# Fitting a nanobody to a helix-turn-helix regulator

How do you cover a hydrophobic patch that has charged side chains running through it? That was the problem posed by this site on a helix-turn-helix transcriptional regulator from Hyphomonadaceae. Leucines, valine and proline sat among aspartates and arginine on its helices, with strands alongside, so a binder had to bury carbon without leaving polar groups stranded.

Target sequence: MSKKNLPLCPVSRTAFIIGSRWTSEIIRELVDHGPRRFSDFEAALAGIAPNTLSNRLKMLEDHDVISRKIYDTHPPRSEYHLTDKGLKMRPIIDAMRLWGQQSS

Starting nanobody (VHH), 123 residues: QVQLQESGGGLVQPGGSLRLSCAASGDISGIYSFGWYRQAPGHQRELVAVKYEGGLTLYTESVKGRFTISRDNARKMVYLQMNSLKPEDTAVYYCNALDVSRYRSGVIFEDYWGQGTQVTVSS

The two are predicted to dock like this:
Amino acid sequence: MSKKNLPLCPVSRTAFIIGSRWTSEIIRELVDHGPRRFSDFEAALAGIAPNTLSNRLKMLEDHDVISRKIYDTHPPRSEYHLTDKGLKMRPIIDAMRLWGQQSS
Amino acid sequence: QVQLQESGGGLVQPGGSLRLSCAASGDISGIYSFGWYRQAPGHQRELVAVKYEGGLTLYTESVKGRFTISRDNARKMVYLQMNSLKPEDTAVYYCNALDVSRYRSGVIFEDYWGQGTQVTVSS
């Protein structure tokens, strides 16, 4: 499968969005808690580097899974929200939760 | 504002069956999913079954083939049919409804919970 083409496999298309480390956990935070600031993700996702978190959030925003609302200009405060498209990922998060409930 | 009331729990022998009912009241027009969770003493509450708008259902592996979630929209009822019950199914079972609120920049989920109903499976 080429990086230049859309994946043909539906699983591969999904993994393109959620397959990187932390990405499903970012979505879980929004699913479970509603809108979150960057610092909320940092606290919840212990060990994530700030530039990794920033890159993951941008990728999710570019795919319309989340949206970013910027408040005030000093210093700018970003709040991240689940979109309608992102809402439809709830069953994927729940499936991961169900699988994880039985893992040792 | 959704209110949920469970019923149908009780004591049953291994291999037996129970049907849990969840009566929903209030405005259910925005409900995204109904689900059943359970909690045994000393354990965290776990998702058992969920039914989404559009019909997709998911079950935890330990209950697949034995439990069935269903919904009666006209009566505002959600059911969990539990067959071939095992001692490890012993728990308080909670009905859950997820509501969706949409606003300018996104969506938010809001959980509603029933009071729980005890299911005890013992020989």
């Amino acid at each position: 499968m080429s990086k230049k083409n859309l994946p043909l496999c539906p699983v591969s298309r999904t993994a393109f969005i959620i397959g990187s480390r932390w990405t499903s956990e970012i979505i879980r935070e929004l699913v479970d808690h509603g809108p979150r600031r960057f610092s909320d993700f940092e606290a919840a996702l212990a060990g994530i580097a700030p530039n990794t978190l920033s890159n993951r959030l941008k990728m999710l925003e570019d795919h319309d899974v989340i949206s970013r609302k910027i408040y005030d200009t000093h210093p700018p405060r970003s709040e991240y929200h689940l979109t309608d498209k992102g809402l439809k990922m709830r069953p994927i998060i729940d499936a991961m939760r169900l699988w994880g409930q039985q893992s040792s | 504002q959704v209110q949920l009331q469970e019923s149908g729990g009780g004591l049953v022998q291994p291999g037996g069956s129970l049907r849990l009912s969840c009566a929903a009241s209030g405005d259910i027009s925005g409900i995204y999913s109904f689900g059943w969770y359970r909690q045994a003493p000393g354990h965290q509450r776990e998702l058992v079954a969920v039914k989404y708008e559009g019909g997709l259902t998911l079950y935890t592996e330990s209950v697949k083939g034995r439990f069935t979630i269903s919904r009666d929209n006209a009566r505002k009822m959600v059911y969990l049919q539990m067959n071939s019950l095992k001692p490890e199914d012993t728990a308080v079972y909670y009905c859950n409804a997820l509501d969706v609120s949409r606003y300018r920049s996104g969506v938010i989920f809001e959980d509603y919970w029933g009071q729980g109903t005890q299911v005890t499976v013992s020989s």

The structures and binding effects below are model predictions, and experiments might tell a different story. Numbering runs sequentially along each chain, with no antibody scheme. Swaps always refer to the binder, and each candidate was built on the working design, the best one up to that point.

## 1. L58T, Y59L and L98I

The binder bearing L58T, Y59L and L98I was predicted to engage the target less tightly than the starting design, which stayed in place. In CDR2, L58 had rested against target D94, A95 and L98, while the shorter, more polar threonine reached only L98. Position 59 was peripheral either way, and isoleucine at CDR3 position 98 only grazed target R90, which leucine had pressed against. Either lost contact could have contributed.

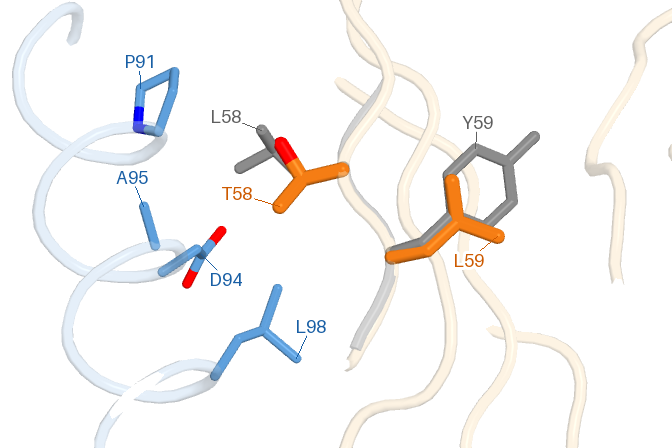
L58T and Y59L near target D94, A95 and L98, with old side chains gray, new ones orange and target residues blue. Each close-up shows one of several predicted models, with close polar atoms joined by dashes; the text goes by what most predictions agree on, which may be fewer bonds.

## 2. S101R, Y103D and S105Y

Introducing S101R, Y103D and S105Y in CDR3 gave no real shift in predicted binding, so none was kept. Position 101 had no lasting contact before or after. Aspartate at 103 gave up the tyrosine's hydrogen bond and packing with target H81. Meanwhile, Y105 kept the backbone hydrogen bond to target S67 and added contact with K69 and H81. A gain and a loss may have cancelled.

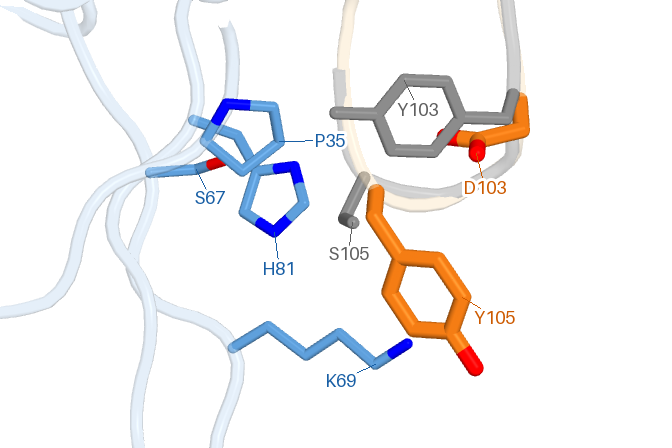
S105Y and Y103D beside target S67, K69 and H81.

## 3. L58H, R104M and V107G

The bottom line on L58H, R104M and V107G was much poorer predicted binding, and they were dropped. The model could not place this binder reliably, leaving only the old contacts to reason from. R104 had made no stable contact, but L58 and V107 had both covered hydrophobic surface, the latter at target L82 and L87. A polar ring at 58 or a flexible glycine at 107 could have disturbed that fit.

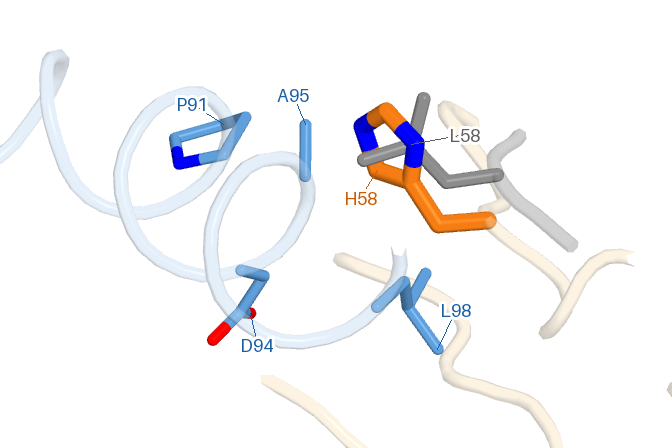
L58H with target P91, D94, A95 and L98.

## 4. L98T and S105Y

With the starting design as the baseline, L98T and S105Y raised predicted affinity, and this became the working design. Y105 again lay against target K69 and H81 while holding the backbone bond to S67, and binder V107 picked up target T83. T98 only brushed target R90. The broad tyrosine ring was the likelier source of the gain, though the swaps were not tested separately.

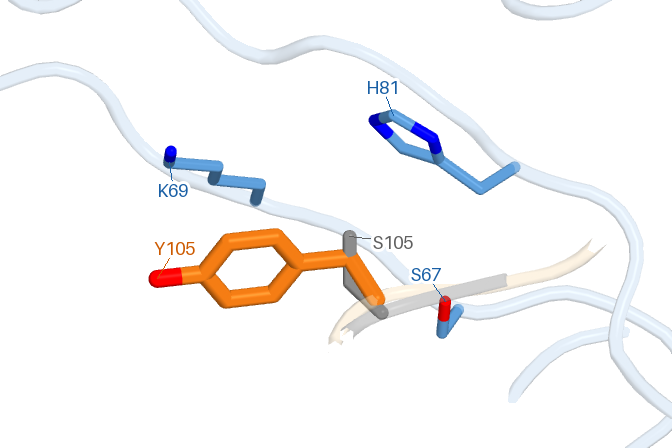
S105Y alongside target S67, K69 and H81.

## 5. Y59H and F109R

The binder bearing Y59H and F109R was expected to hold the target less tightly than the working design, and was set aside. Position 59 stayed marginal. In CDR3, F109 had nestled among target V31, L82, L87 and R90, whereas arginine turned toward D32 and H33 and hydrogen-bonded to the backbone of V31 and D32. Binder contacts with target T83 and P35 also disappeared. The new polar bonds apparently could not pay for vacating a largely hydrophobic pocket.

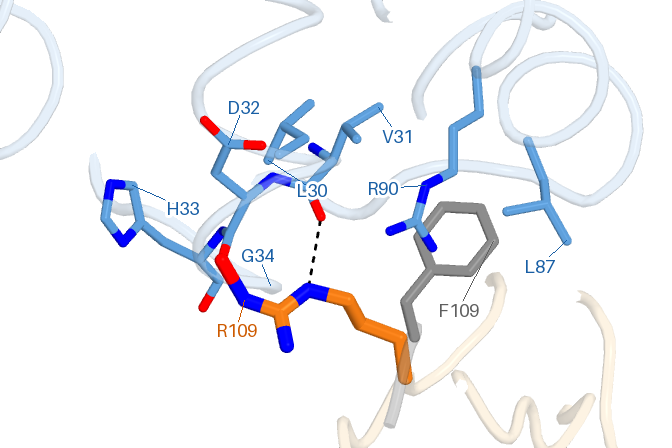
F109R amid target V31, D32, H33, L87 and R90.

## 6. T98I and I108R

Introducing T98I and I108R brought an improvement in predicted binding, and both were carried forward. I98 made firm contact with target R90, where threonine had only skimmed it. In CDR3, R108 lay over the target's G34 and P35 loop just as isoleucine had, presumably using the hydrocarbon part of its side chain. Isoleucine at 98 had hardly reached R90 in candidate 1, so that contact seemed to depend on context.

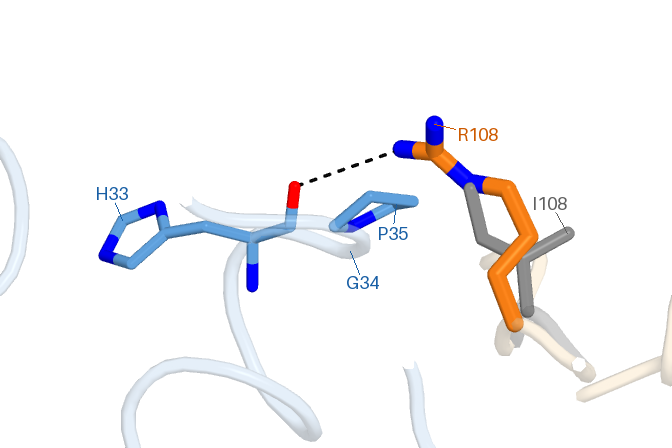
I108R next to target H33, G34 and P35.

## 7. L58F and Y105E

The bottom line on L58F and Y105E was far weaker predicted binding, so the working design stood. No trustworthy bound arrangement emerged. Phenylalanine put a larger, rigid group where leucine had fitted against the target helix at D94, A95 and L98, while glutamate removed the ring that had covered target K69 and H81. The damage could not be assigned to either one.

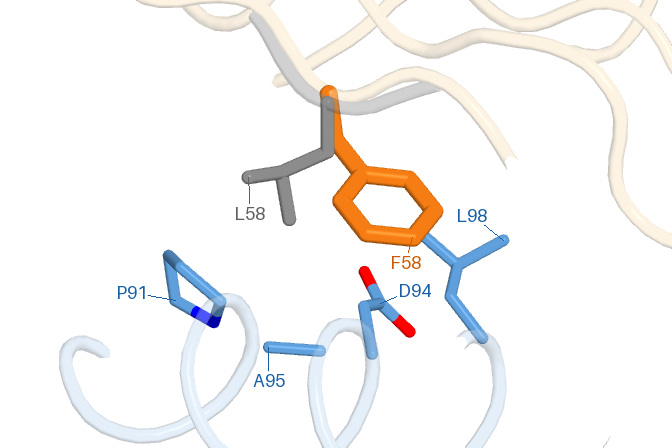
L58F, with the variant overlaid on the earlier design's pose, near target D94, A95 and L98.

## 8. L56I and L58F

Relative to the working design, L56I and L58F sharply lowered predicted affinity and were discarded. Isoleucine at CDR2 position 56 lost the leucine's contact with target P91. F58 reached P91 and kept A95 and L98, but lost D94. Both swaps preserved hydrophobicity, which suggested that side-chain shape mattered along this helix.

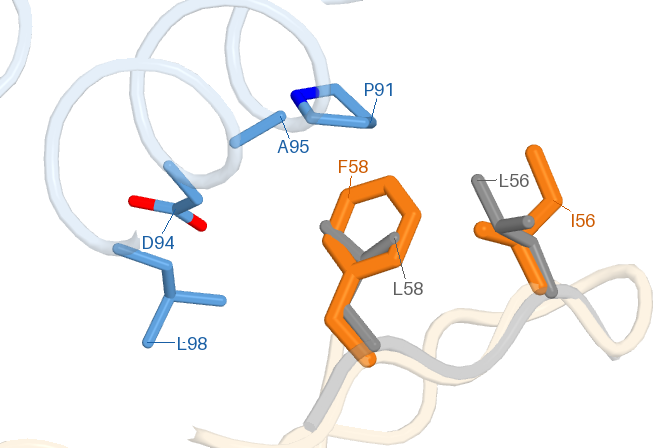
L58F and L56I facing target P91, D94, A95 and L98.

## 9. L56F and G106Q

The binder bearing L56F and G106Q was modelled as engaging the target less tightly than the working design, and went no further. F56 still met target P91. In CDR3, Q106 touched target P35 and hydrogen-bonded to E79, where glycine had made only glancing contacts. However, framework residues L47 and T60 lost their hydrogen bonds to target Q101, and L47 left D94. The local gain may have come with a costly shift of the whole binder.

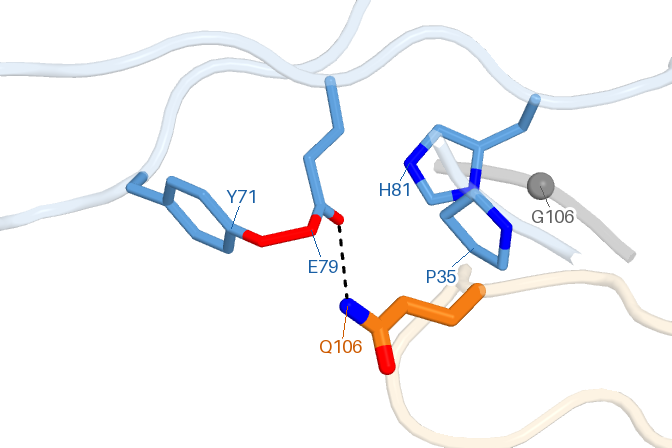
G106Q near target P35, E79 and H81, with the old binder overlaid on the new pose.

## 10. Y103L and V107R

Introducing Y103L and V107R produced a steep decline in predicted binding, and neither was retained. V107 had paired backbone to backbone with target L82 and touched L82, T83 and L87. Arginine did none of this, only grazing K69. L103 left target H81 for L87, and binder G106 found a backbone bond to K69. Binder R102 lost its salt bridge to target D84, and the Y32 and Y105 hydrogen bonds went too, suggesting that CDR3 had been dislodged.

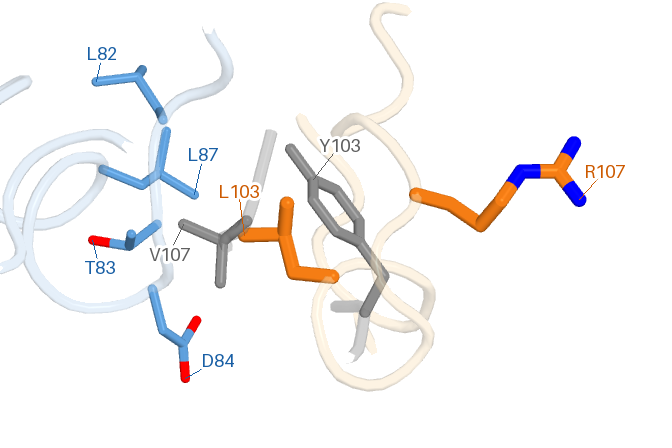
V107R and Y103L around target L82, T83, D84 and L87, with the old binder overlaid on the new pose.

## 11. F109Y and D111Q

The bottom line on F109Y and D111Q was poorer predicted binding, leaving the working design unchanged. Y109 kept the phenylalanine's contacts and added a hydrogen bond to the backbone of target L87. But Y32 in CDR1 lost its own bond and packing with L87, so the new hydroxyl may simply have displaced an existing partner. CDR3 position 111 stayed on the fringe.

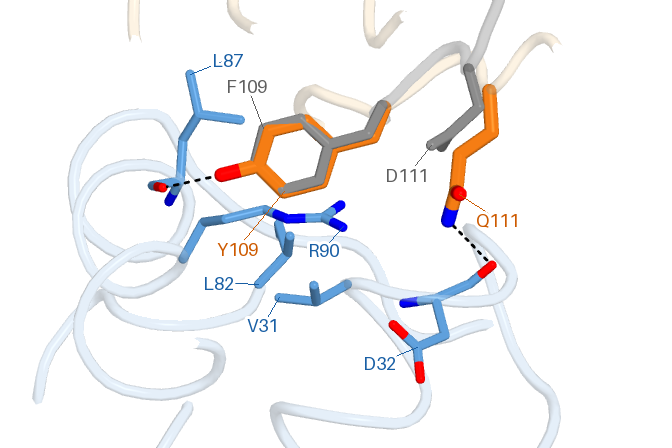
F109Y and D111Q with target V31, D32, L87 and R90.

## 12. Y52A and G106R

Measured against the working design, Y52A and G106R greatly lowered computed affinity and were not adopted. The model found no dependable docking position. In CDR2, Y52 had covered target P91 and hydrogen-bonded to D94, jobs that alanine's methyl group is unsuited to. Arginine also added bulk at 106, beside the stretch of CDR3 that paired with the target strand. Either was a plausible cause.

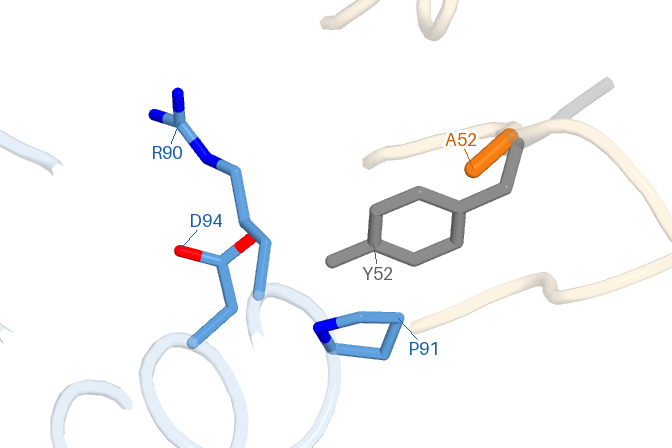
Y52A near target R90, P91 and D94, with the variant overlaid on the earlier design's pose.

## 13. Y52H and I98L

The binder bearing Y52H and I98L was predicted to engage the target far less tightly than the working design, and was dropped. H52 still touched target P91 and hydrogen-bonded to D94, and leucine at 98 still met target R90. The one evident loss was the bond from binder Y32 to the backbone of target L87. The contacts did not explain so large a drop.

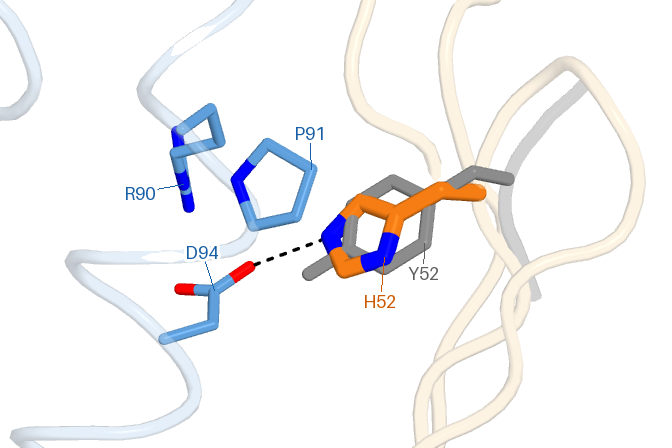
Y52H beside target R90, P91 and D94.

## 14. I98T, V107A and D111W

Introducing I98T, V107A and D111W gave a large improvement in predicted binding, making this the working design. D111 had scarcely reached target R90. Tryptophan spread across V31, D32 and R90 and hydrogen-bonded to the V31 backbone, a good match for a broad ring carrying a donor. It also removed a negative charge near target D32. A107 gave up side-chain contact with target L82 and T83 but kept L87 and the backbone pairing with L82.

Binder T98 and S33 now hydrogen-bonded to target R90, Y52 leaned against it, and L47 reached target R97. In exchange, Y32 left target L87 and L58 left D94. Closer enclosure of R90 probably helped, though no single swap could take the credit.

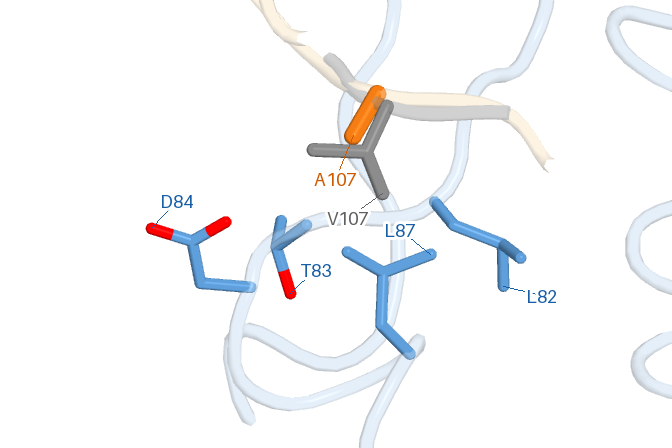
V107A next to target L82, T83, D84 and L87.

## 15. F109L and W111Q

The bottom line on F109L and W111Q was much poorer predicted binding, so both aromatics stayed. L109 retained target V31, L87 and R90 but fell short of L82. Q111 lost the tryptophan's hydrogen bond and only skimmed V31 and D32. Binder A107 and R108 also lost target L87 and G34, respectively, as though the smaller side chains had loosened this end of CDR3.

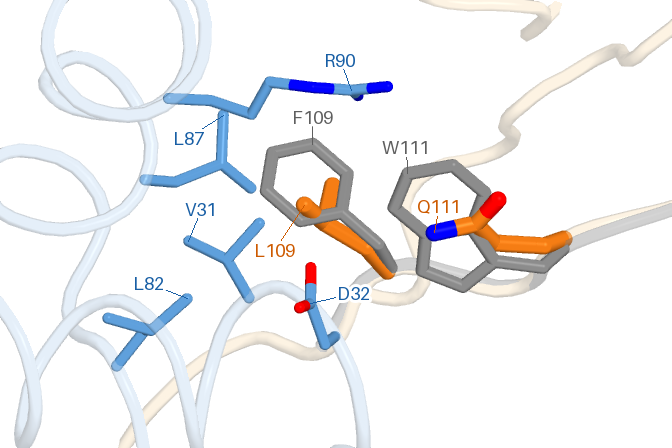
F109L and W111Q among target V31, D32, L82, L87 and R90.

## 16. Y103T, Y105L and F109L

With the working design as the baseline, Y103T, Y105L and F109L cut predicted affinity heavily and were left behind. T103 lost target H81 altogether, while L105 kept the same partners as tyrosine. L109 again missed target L82. Its appearance in two large declines made it a suspect, although it was never tried alone.

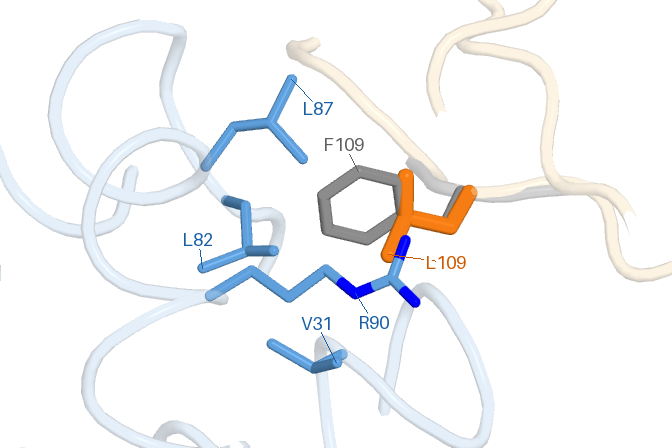
F109L with target V31, L82, L87 and R90.

## 17. Y103G, A107G and W111A

The binder bearing Y103G, A107G and W111A was expected to bind far less tightly than the working design, and was not kept. Its placement was too uncertain to read contacts from. The swaps removed the ring at target H81, the methyl at L87 and the indole over V31, D32 and R90. The added glycines probably made CDR3 floppier as well.

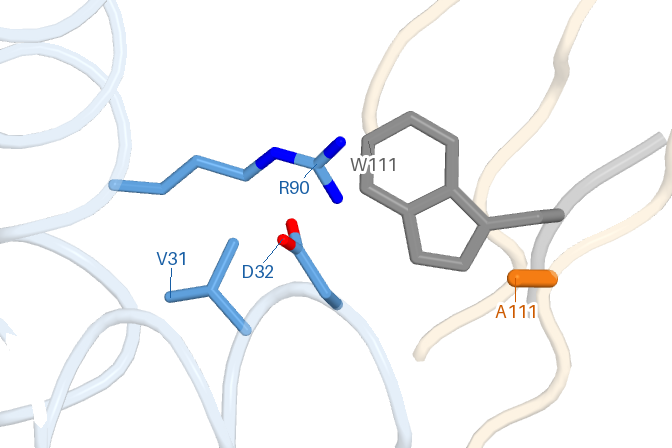
W111A near target V31, D32 and R90.

## What this target wants from a binder

Candidate 14 was the best overall, with a confidently modelled interface and far better predicted binding than the start. Its net changes were L98T, S105Y, V107A, I108R and D111W.

Final sequence: QVQLQESGGGLVQPGGSLRLSCAASGDISGIYSFGWYRQAPGHQRELVAVKYEGGLTLYTESVKGRFTISRDNARKMVYLQMNSLKPEDTAVYYCNATDVSRYRYGARFEWYWGQGTQVTVSS

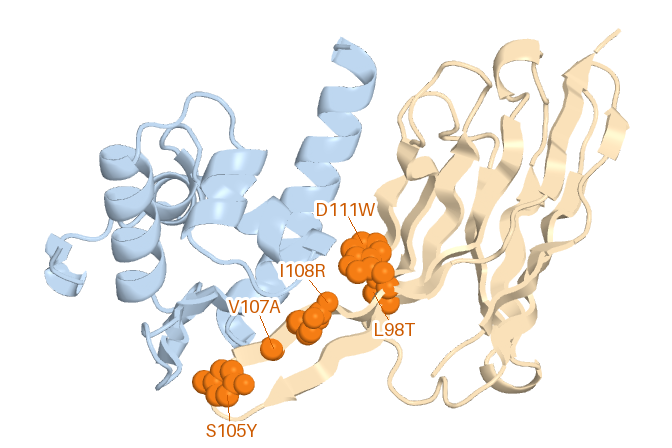
The final complex, with the target pale blue, the binder pale orange and side chains that differ from the start as orange spheres.

The predictions favored an aromatic-rich CDR3: phenylalanine at 109 among target V31, L82, L87 and R90, tryptophan at 111 over V31, D32 and R90, and tyrosines at 103 and 105 by H81. Alanine or valine at 107 preserved backbone pairing with target L82, and position 108 accepted arginine or isoleucine. In the best design, binder S33 and T98 offered hydroxyls to target R90, and R102 paired with D84.

Along the target helix, the predictions favored binder Y52 at P91 and D94, leucines at 56 and 58, and intact framework bonds from L47 and T60 to Q101. They disfavored candidates that reshaped those CDR2 side chains, replaced F109 or W111, enlarged G106, or put glycine or arginine at 107, although each of those swaps came with others. New hydrogen bonds did not rescue candidates that gave up established contacts to make them.